# Mutating a minibinder against a DUF7793 protein

An exposed phenylalanine sits in the middle of this binding site, on a largely hydrophobic helix flanked by loops. The target is a DUF7793 domain-containing protein from Bacteroidota.

Target sequence: MDASTTIETTGSIISKFDTEIIKIKFKNDAHVSLDEAIEIADSTIKVCGNQKFLLLIDATEIYGIMDPDAMDYFTNDERLVGLRMAQAMVVDNLPIRLFANIYMRVKKPAGEVKIFGNIDEAIAWLSELRHLVSKS

Starting binder: MSGEERAERRLMRRFLLRFLRENPGFVPYIAEQLEVKKIRIAEDIREARRAGDPEALREALRARREYPQDVKDTIDDLIELRRLLLRMLRGV

Structure prediction before any mutation:
């Protein structure tokens, strides 16, 4: 694997899952402040090479937290809005899933957005959307 | 219950207690954001009419129709989250 395609932040690991999908894996006790959200956004742009992408957010086994202003920053960053064509969030516990449902209802991100209980379903759904980021 | 399962429950309990301590304003924040959404929907309707953009108008009117259900669903989710937190605080 190309080492330049993986960046670790305090609470996350950002990597190319494949040519079209970028994966953000949150560490299990991550506390994502605004400063961390800026770093995650910057790192995601670096990993995607300023190209359109599909986002896989792996929040499995997470006991962490993201501050509301951090969530707002990542959702509304104009660079991400223009490049992130869809995102799938994988959440494997009910309290975190309820937080995600609430946030997405109130602050709907641009592009296609969906929450899943397991990673295989998320990957399958993103695979149906690869045409959104394919180059001709 | 295995030791790994017990450890995982302790970590989830710690997360929920930490969340309560660090986000005392989460419910007021969500309530404020629902009001912001209501205002934005009204503005979207006005802007779509001014621009003569029927697709934008159709989407904004749909959002207005769905808004009461969005409020209800959000309240239901907050109530369930509170119930889960209270159950975890009472657990062994």

The 92-residue binder began with two helices against the site. Helix 1 ran from target Tyr63 past Phe99 to Lys107, and helix 2 lay along target Leu94 to Arg105. Every structure and binding outcome here was predicted, and none was measured. Each step mutated the parent sequence, meaning the best binder up to that point.

## Step 1

The mutations were phenylalanine 15 to tryptophan, phenylalanine 26 to isoleucine and aspartate 77 to threonine. On the target, the first had touched Tyr63 through Ile65 and Ile96, the second Phe99, and the third Leu98, Ile102 and Arg105.

With these mutations, the binder was predicted to hold the target far less firmly, and the parent sequence stayed. No reliable pose emerged, so contacts could not explain the loss.

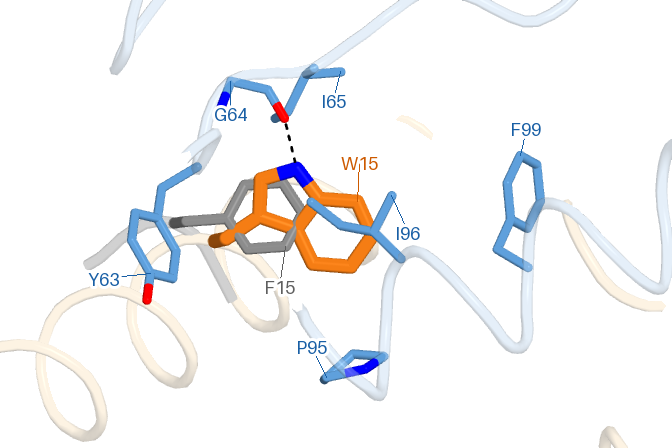
Phenylalanine 15 to tryptophan, with the old side chain gray, the new one orange and target residues, including Tyr63 and Ile96, blue. Only one of the repeated predictions is pictured each time, with dashes for its possible hydrogen bonds; a bond that most other predictions lack is treated as absent in the text.

## Step 2

On helix 1, phenylalanine 19 went to leucine and glutamate 22 to tyrosine. The phenylalanine had rested on target Ile65 and Phe99, and the glutamate had hydrogen-bonded to target His31.

The computed binding call was a gain, and both mutations were carried forward. The leucine kept the same partners, while the tyrosine lay against target Ile65, Met66, Pro68 and Phe99 and hydrogen-bonded to the Met66 backbone. A ring that covers nonpolar surface while anchoring its hydroxyl probably helped, though neither mutation was tested alone.

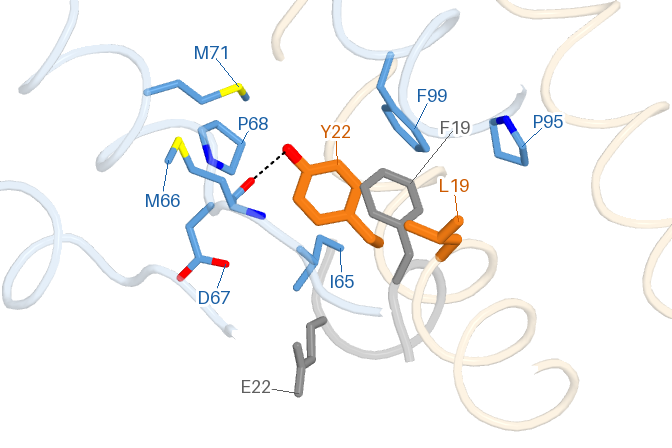
Glutamate 22 to tyrosine and phenylalanine 19 to leucine near target Ile65, Met66 and Phe99, with the old binder overlaid on the new pose.

## Step 3

This step changed phenylalanine 15 to arginine, tyrosine 22 to glutamate and lysine 37 to tyrosine. The phenylalanine had touched target Tyr63, Gly64, Asn93 and Ile96, and the others had bonded to the target backbone at Met66 and Arg105, respectively.

Following these mutations, the target was predicted to be bound far worse than by the parent sequence. The arginine only grazed the target, the glutamate found no lasting partner, and the new tyrosine leaned on target Lys108. Losing the ring at position 22 was a likely cause.

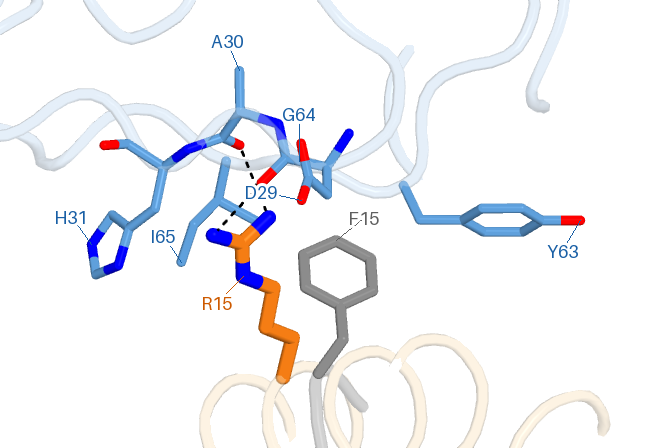
Phenylalanine 15 to arginine near target Asp29, Tyr63 and Gly64, with the old binder overlaid on the new pose.

## Step 4

On helix 2, aspartate 77 went to glutamate and leucine 85 to alanine. The aspartate had touched target Ile102 and formed a salt bridge with Arg105, and the leucine had covered target Pro95.

When the pair was modeled, the complex was destabilized. The glutamate kept the bridge and reached target Leu98, but the alanine fell short of Pro95. Lost hydrophobic cover, or a shift to fit the longer acid, may have been responsible.

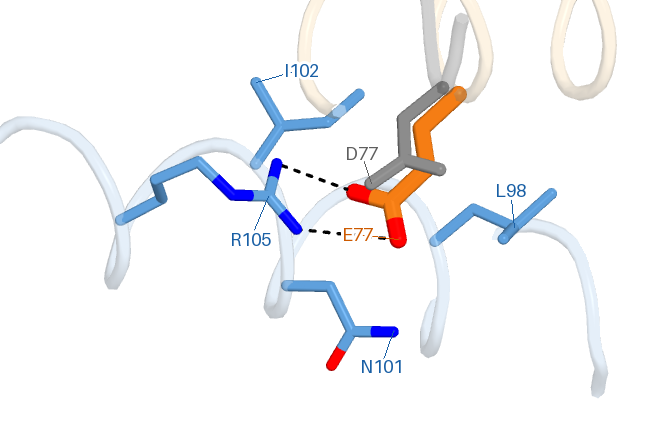
Aspartate 77 to glutamate beside target Leu98, Ile102 and Arg105.

## Step 5

The mutations were phenylalanine 15 to arginine and glutamate 80 to tyrosine. The phenylalanine had sat among target Tyr63, Gly64, Asn93 and Ile96, while the glutamate had only brushed target Leu98.

So mutated, the binder was expected to bind more strongly, and it became the parent sequence. The arginine formed a salt bridge with target Asp29 and stayed against Tyr63, and the tyrosine covered target Leu94 and Leu98. Either the charge pair or the added nonpolar contact could have contributed. Unlike in step 3, the arginine had binder Tyr22 alongside, which may have held the helix in place.

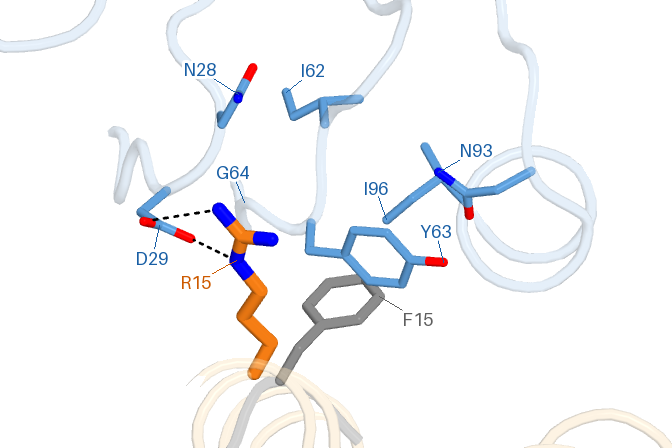
Phenylalanine 15 to arginine beside target Asp29, Tyr63 and Ile96.

## Step 6

Tyrosine 29 went to leucine and aspartate 77 to leucine. The tyrosine had touched target Pro68 and Tyr103 and hydrogen-bonded to Asp72, and the aspartate had paired with target Arg105.

With both leucines, the modeled binder held the target much less firmly. It could not be placed with confidence, though removing a polar anchor from each helix was a plausible cause.

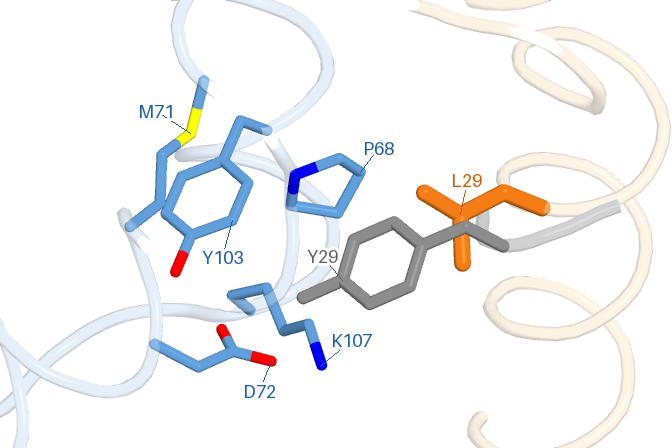
Tyrosine 29 to leucine near target Pro68, Asp72 and Tyr103.

## Step 7

This step changed arginine 18 to tryptophan and tyrosine 22 to histidine. Both had hydrogen-bonded to the target backbone, at Asp29 and Met66 respectively.

The predicted binding call was a large loss. The tryptophan settled on target His31, Gly64 and Ile65, the histidine made only glancing contact, and binder Arg15 lost its salt bridge. The new bulk apparently could not replace the bonds to the target's loops.

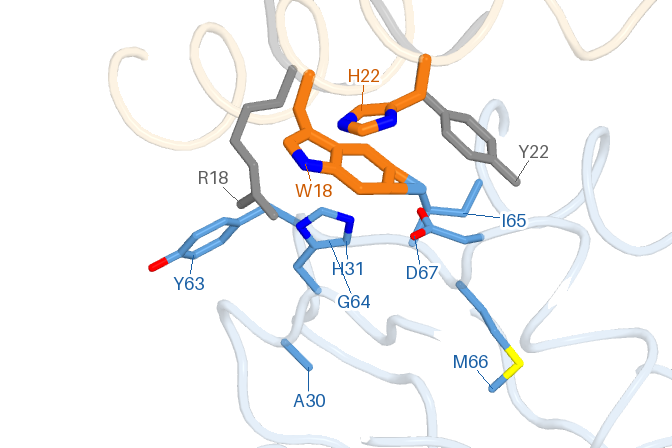
Arginine 18 to tryptophan and tyrosine 22 to histidine near target His31, Ile65 and Met66.

## Step 8

The mutations were asparagine 23 to histidine, lysine 37 to arginine and tyrosine 80 to phenylalanine. On the target, the asparagine had skimmed Phe99, the lysine had bonded to the Arg105 backbone, and the tyrosine had covered Leu94 and Leu98.

Following these mutations, the target was predicted to be bound better than by the parent sequence, and all three were kept. The histidine pressed on target Phe99, the arginine retained the backbone bond and met target Lys108 despite their like charges, and the phenylalanine stayed on target Leu98. Binder Leu19 regained Phe99, and binder Asp70 paired with Lys108. Fuller burial of Phe99 and the added salt bridge may explain the gain.

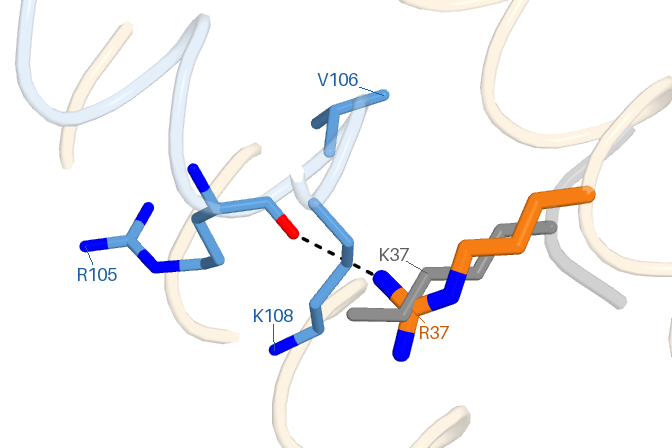
Lysine 37 to arginine beside target Arg105, Val106 and Lys108.

## Step 9

Arginine 18 went to histidine, aspartate 77 to glutamine and leucine 85 to methionine. Their main target partners had been Asp29, Arg105 and Pro95, respectively.

When these were modeled, the complex became less stable. The histidine lost touch with the target, and the glutamine offered Arg105 only a hydrogen bond. The methionine added target Phe99, but the weakened polar contacts probably mattered more.

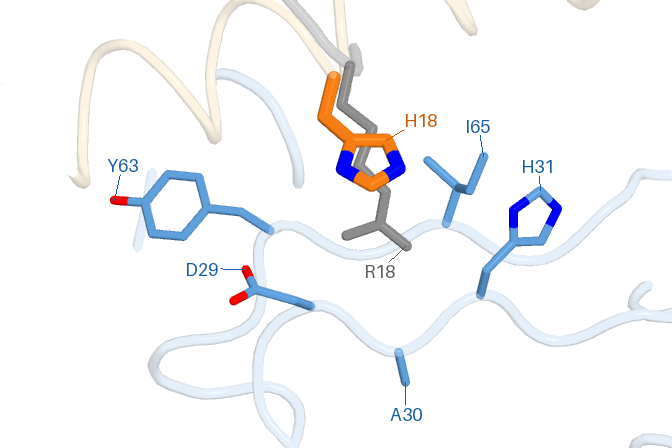
Arginine 18 to histidine near target Asp29, His31 and Tyr63.

## Step 10

This step changed phenylalanine 26 to valine and tyrosine 29 to glutamine. The first ring had touched target Met71, Phe99 and Ile102, and the second target Pro68, Asp72 and Tyr103.

With these mutations, the binder was predicted to hold the target less firmly. The valine scarcely reached Phe99, and the glutamine kept only Pro68. This broad surface between target helices seemed to need large rings.

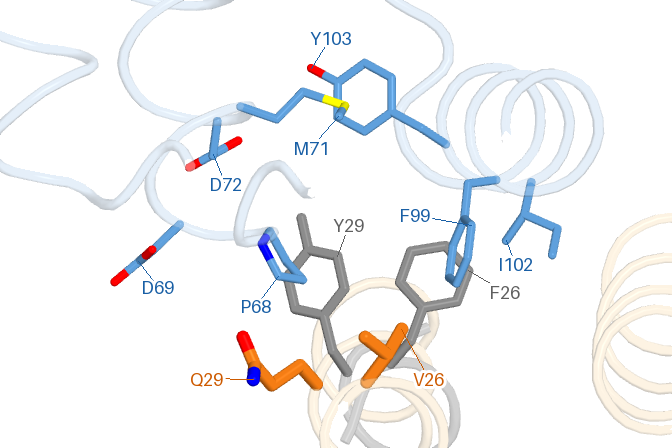
Tyrosine 29 to glutamine and phenylalanine 26 to valine near target Pro68, Asp72 and Phe99.

## Step 11

The mutations were arginine 37 to tyrosine, proline 68 to tryptophan and glycine 91 to alanine. Only the arginine had engaged the target, at Lys108 and the Arg105 backbone.

The computed binding call was essentially no change, so the parent sequence stayed. The tyrosine lay against Lys108 without the backbone bond, and the other two made no lasting contact. Relief of charge repulsion may have offset the lost bond.

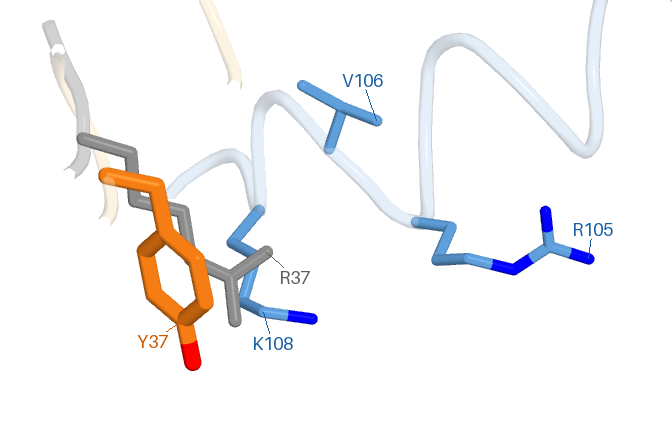
Arginine 37 to tyrosine beside target Arg105, Val106 and Lys108.

## Step 12

Arginine 15 went to valine and phenylalanine 80 to lysine. The arginine had paired with target Asp29 and touched Tyr63, and the phenylalanine had rested on target Leu98.

Afterward, the target was expected to be bound worse than by the parent sequence. The valine hardly reached its neighbors, and the lysine left Leu98. Both the missing salt bridge and a charge facing nonpolar surface could have hurt.

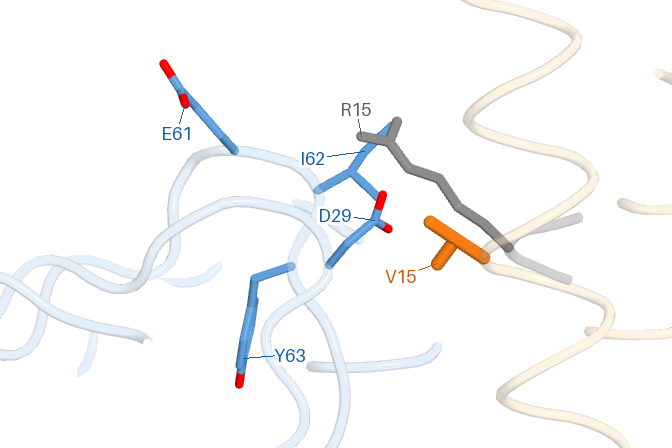
Arginine 15 to valine near target Asp29 and Tyr63.

## Step 13

This step changed arginine 15 to leucine and glutamine 33 to histidine. The arginine had bridged to target Asp29, and the glutamine had hydrogen-bonded to target Lys107.

Mutated this way, the binder was predicted to bind less strongly. The histidine preserved its bond, the leucine touched target Tyr63 and Ile96, and binder Arg18 traded its backbone bond for a salt bridge with Asp29. One arginine there apparently did not substitute for two.

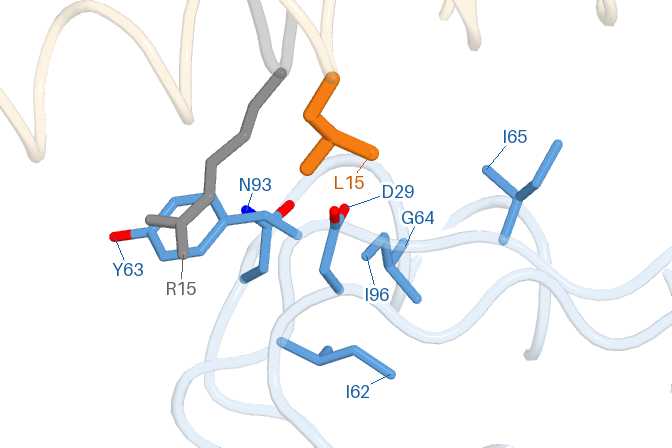
Arginine 15 to leucine near target Asp29, Tyr63 and Ile96.

## Step 14

The mutations were tyrosine 22 to aspartate and arginine 37 to lysine. The tyrosine had contacted target Ile65, Met66 and Phe99, and the arginine target Arg105 and Lys108.

When the pair was modeled, the complex was destabilized. The aspartate kept only Ile65, and although the lysine retained the backbone bond, binder Asp70 lost its bridge to Lys108. A short acid was probably a poor match for the tyrosine's nonpolar niche.

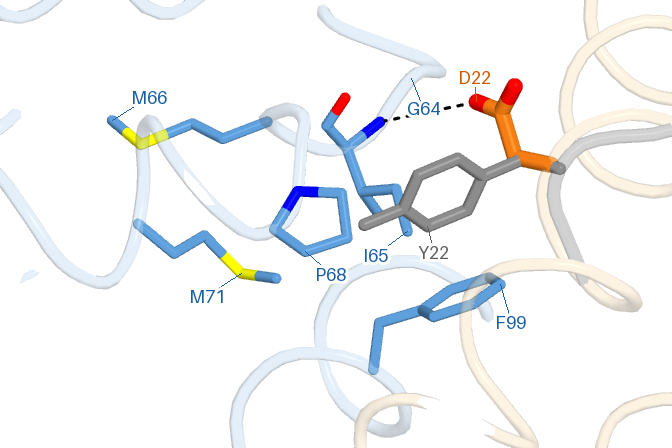
Tyrosine 22 to aspartate near target Ile65, Met66 and Phe99.

## Step 15

Arginine 15 went to histidine, tyrosine 22 to threonine and aspartate 70 to glutamine. They had bonded to target Asp29, the Met66 backbone and Lys108, respectively.

The predicted binding call was a loss. The histidine hydrogen-bonded to target Asn93 and the Tyr63 backbone, but the other two made only faint contact. The new bonds seemingly fell short of replacing the ring and the original salt bridges.

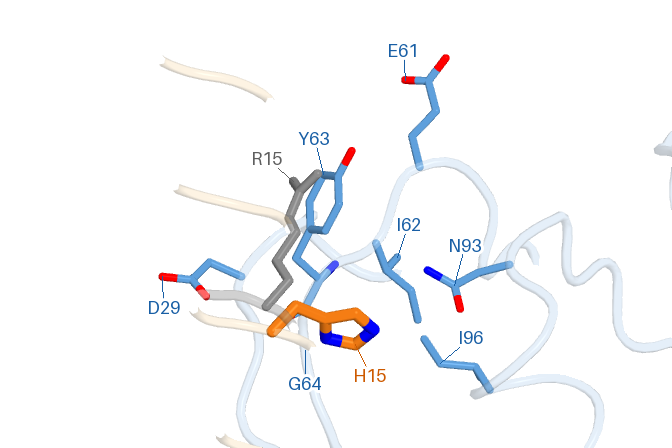
Arginine 15 to histidine near target Asp29, Tyr63 and Asn93.

## Step 16

This step changed leucine 34 to glutamine and aspartate 70 to leucine. The old leucine had touched target Val106, and the aspartate had met target Arg105 and paired with Lys108.

With these mutations, the modeled binder held the target about as firmly, and the parent sequence was retained. The glutamine stayed on Val106 and the new leucine on Arg105. The bridge to Lys108 was gone, suggesting that it had contributed little.

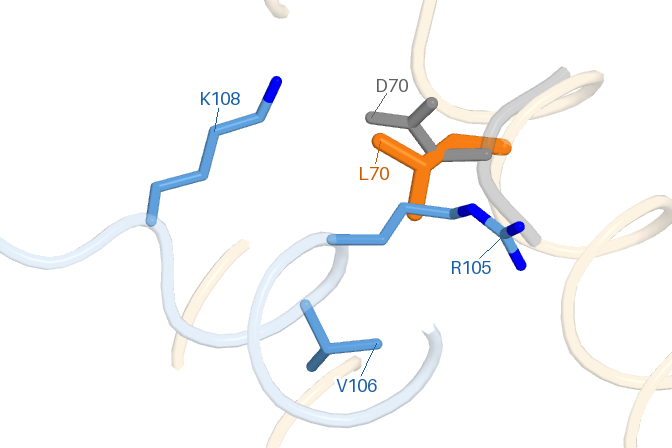
Aspartate 70 to leucine beside target Arg105, Val106 and Lys108.

## Step 17

The mutations were arginine 15 to proline and leucine 19 to glutamate. The arginine had paired with target Asp29, and the leucine had nestled among target Tyr63, Ile96 and Phe99.

The computed binding call was a heavy loss. The proline only grazed Tyr63, and the glutamate ended up near the like charge of target Asp67. Proline tends to disrupt helices and acids resist burial, so both probably contributed.

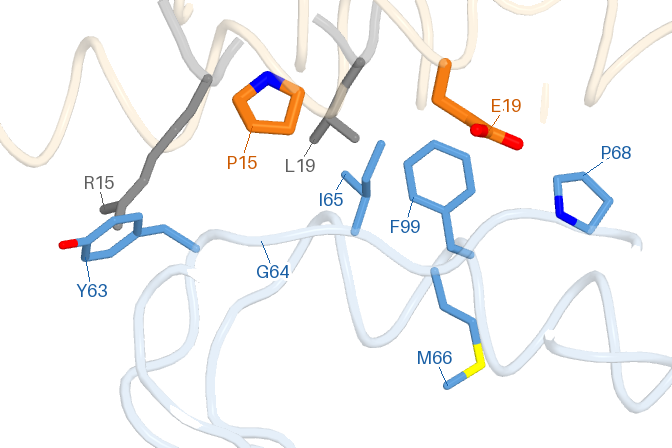
Leucine 19 to glutamate and arginine 15 to proline near target Tyr63, Ile65 and Phe99, with the old binder overlaid on the new pose.

## Step 18

Arginine 14 went to phenylalanine, leucine 78 to valine and leucine 85 to serine. The arginine had formed a salt bridge with target Asp29, and the leucines had covered target Ile102 and Pro95.

Following these mutations, the target was predicted to be bound far worse than by the parent sequence. The valine just brushed Ile102, the other two disengaged, and binder Arg15 and Arg18 lost their bonds to Asp29. Both helices had probably loosened their grip.

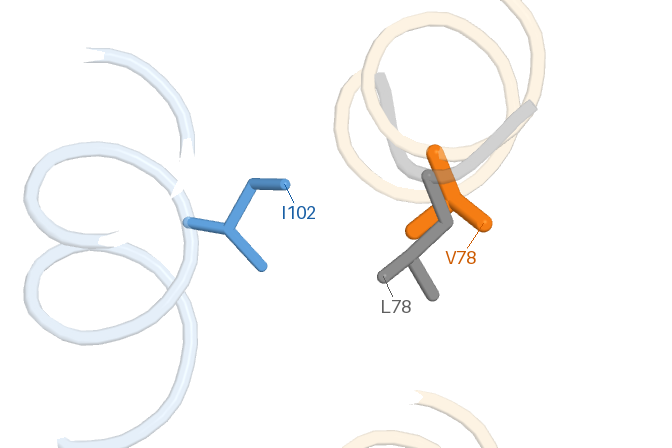
Leucine 78 to valine beside target Ile102.

## The best design and what the predictions favored

The best design came from step 8 and was predicted to bind far better than the start. It carried the new residues Arg15, Leu19, Tyr22, His23, Arg37 and Phe80.

Final binder: MSGEERAERRLMRRRLLRLLRYHPGFVPYIAEQLEVRKIRIAEDIREARRAGDPEALREALRARREYPQDVKDTIDDLIFLRRLLLRMLRGV

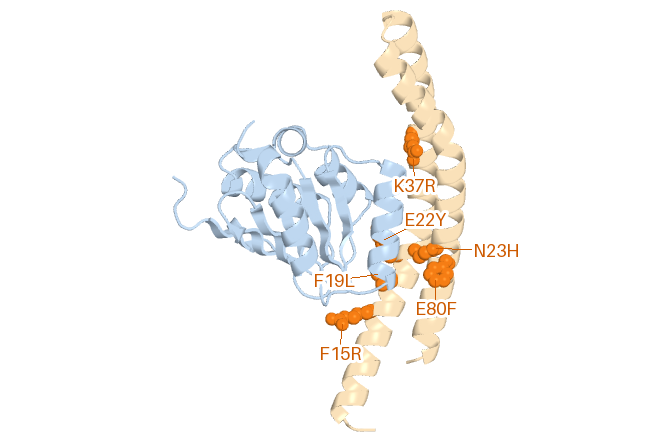
The whole final complex, with the target pale blue, the binder pale orange and side chains that differ from the start as orange spheres.

The predictions favored a hydrophobic center with polar anchors around it, although grouped mutations left each residue's share uncertain. On helix 1, that meant a nonpolar Leu19 and aromatic Tyr22 and Phe26 around target Phe99, with binder Tyr22 and Tyr29 hydrogen-bonding to the target's Met66 backbone and Asp72. On helix 2, it meant Phe80 and leucines 78, 81, 84 and 85 over target Leu94 through Ile102. The preferred charges were binder arginines 14, 15 and 18 around target Asp29, and binder Asp77 opposite target Arg105.

Binder positions 34, 37, 68, 70 and 91 appeared more tolerant. The predictions argued against shrinking the central rings or the leucines of helix 2, placing charges at positions 19, 22 or 80, replacing Asp77 or the arginines facing target Asp29, and putting proline at position 15.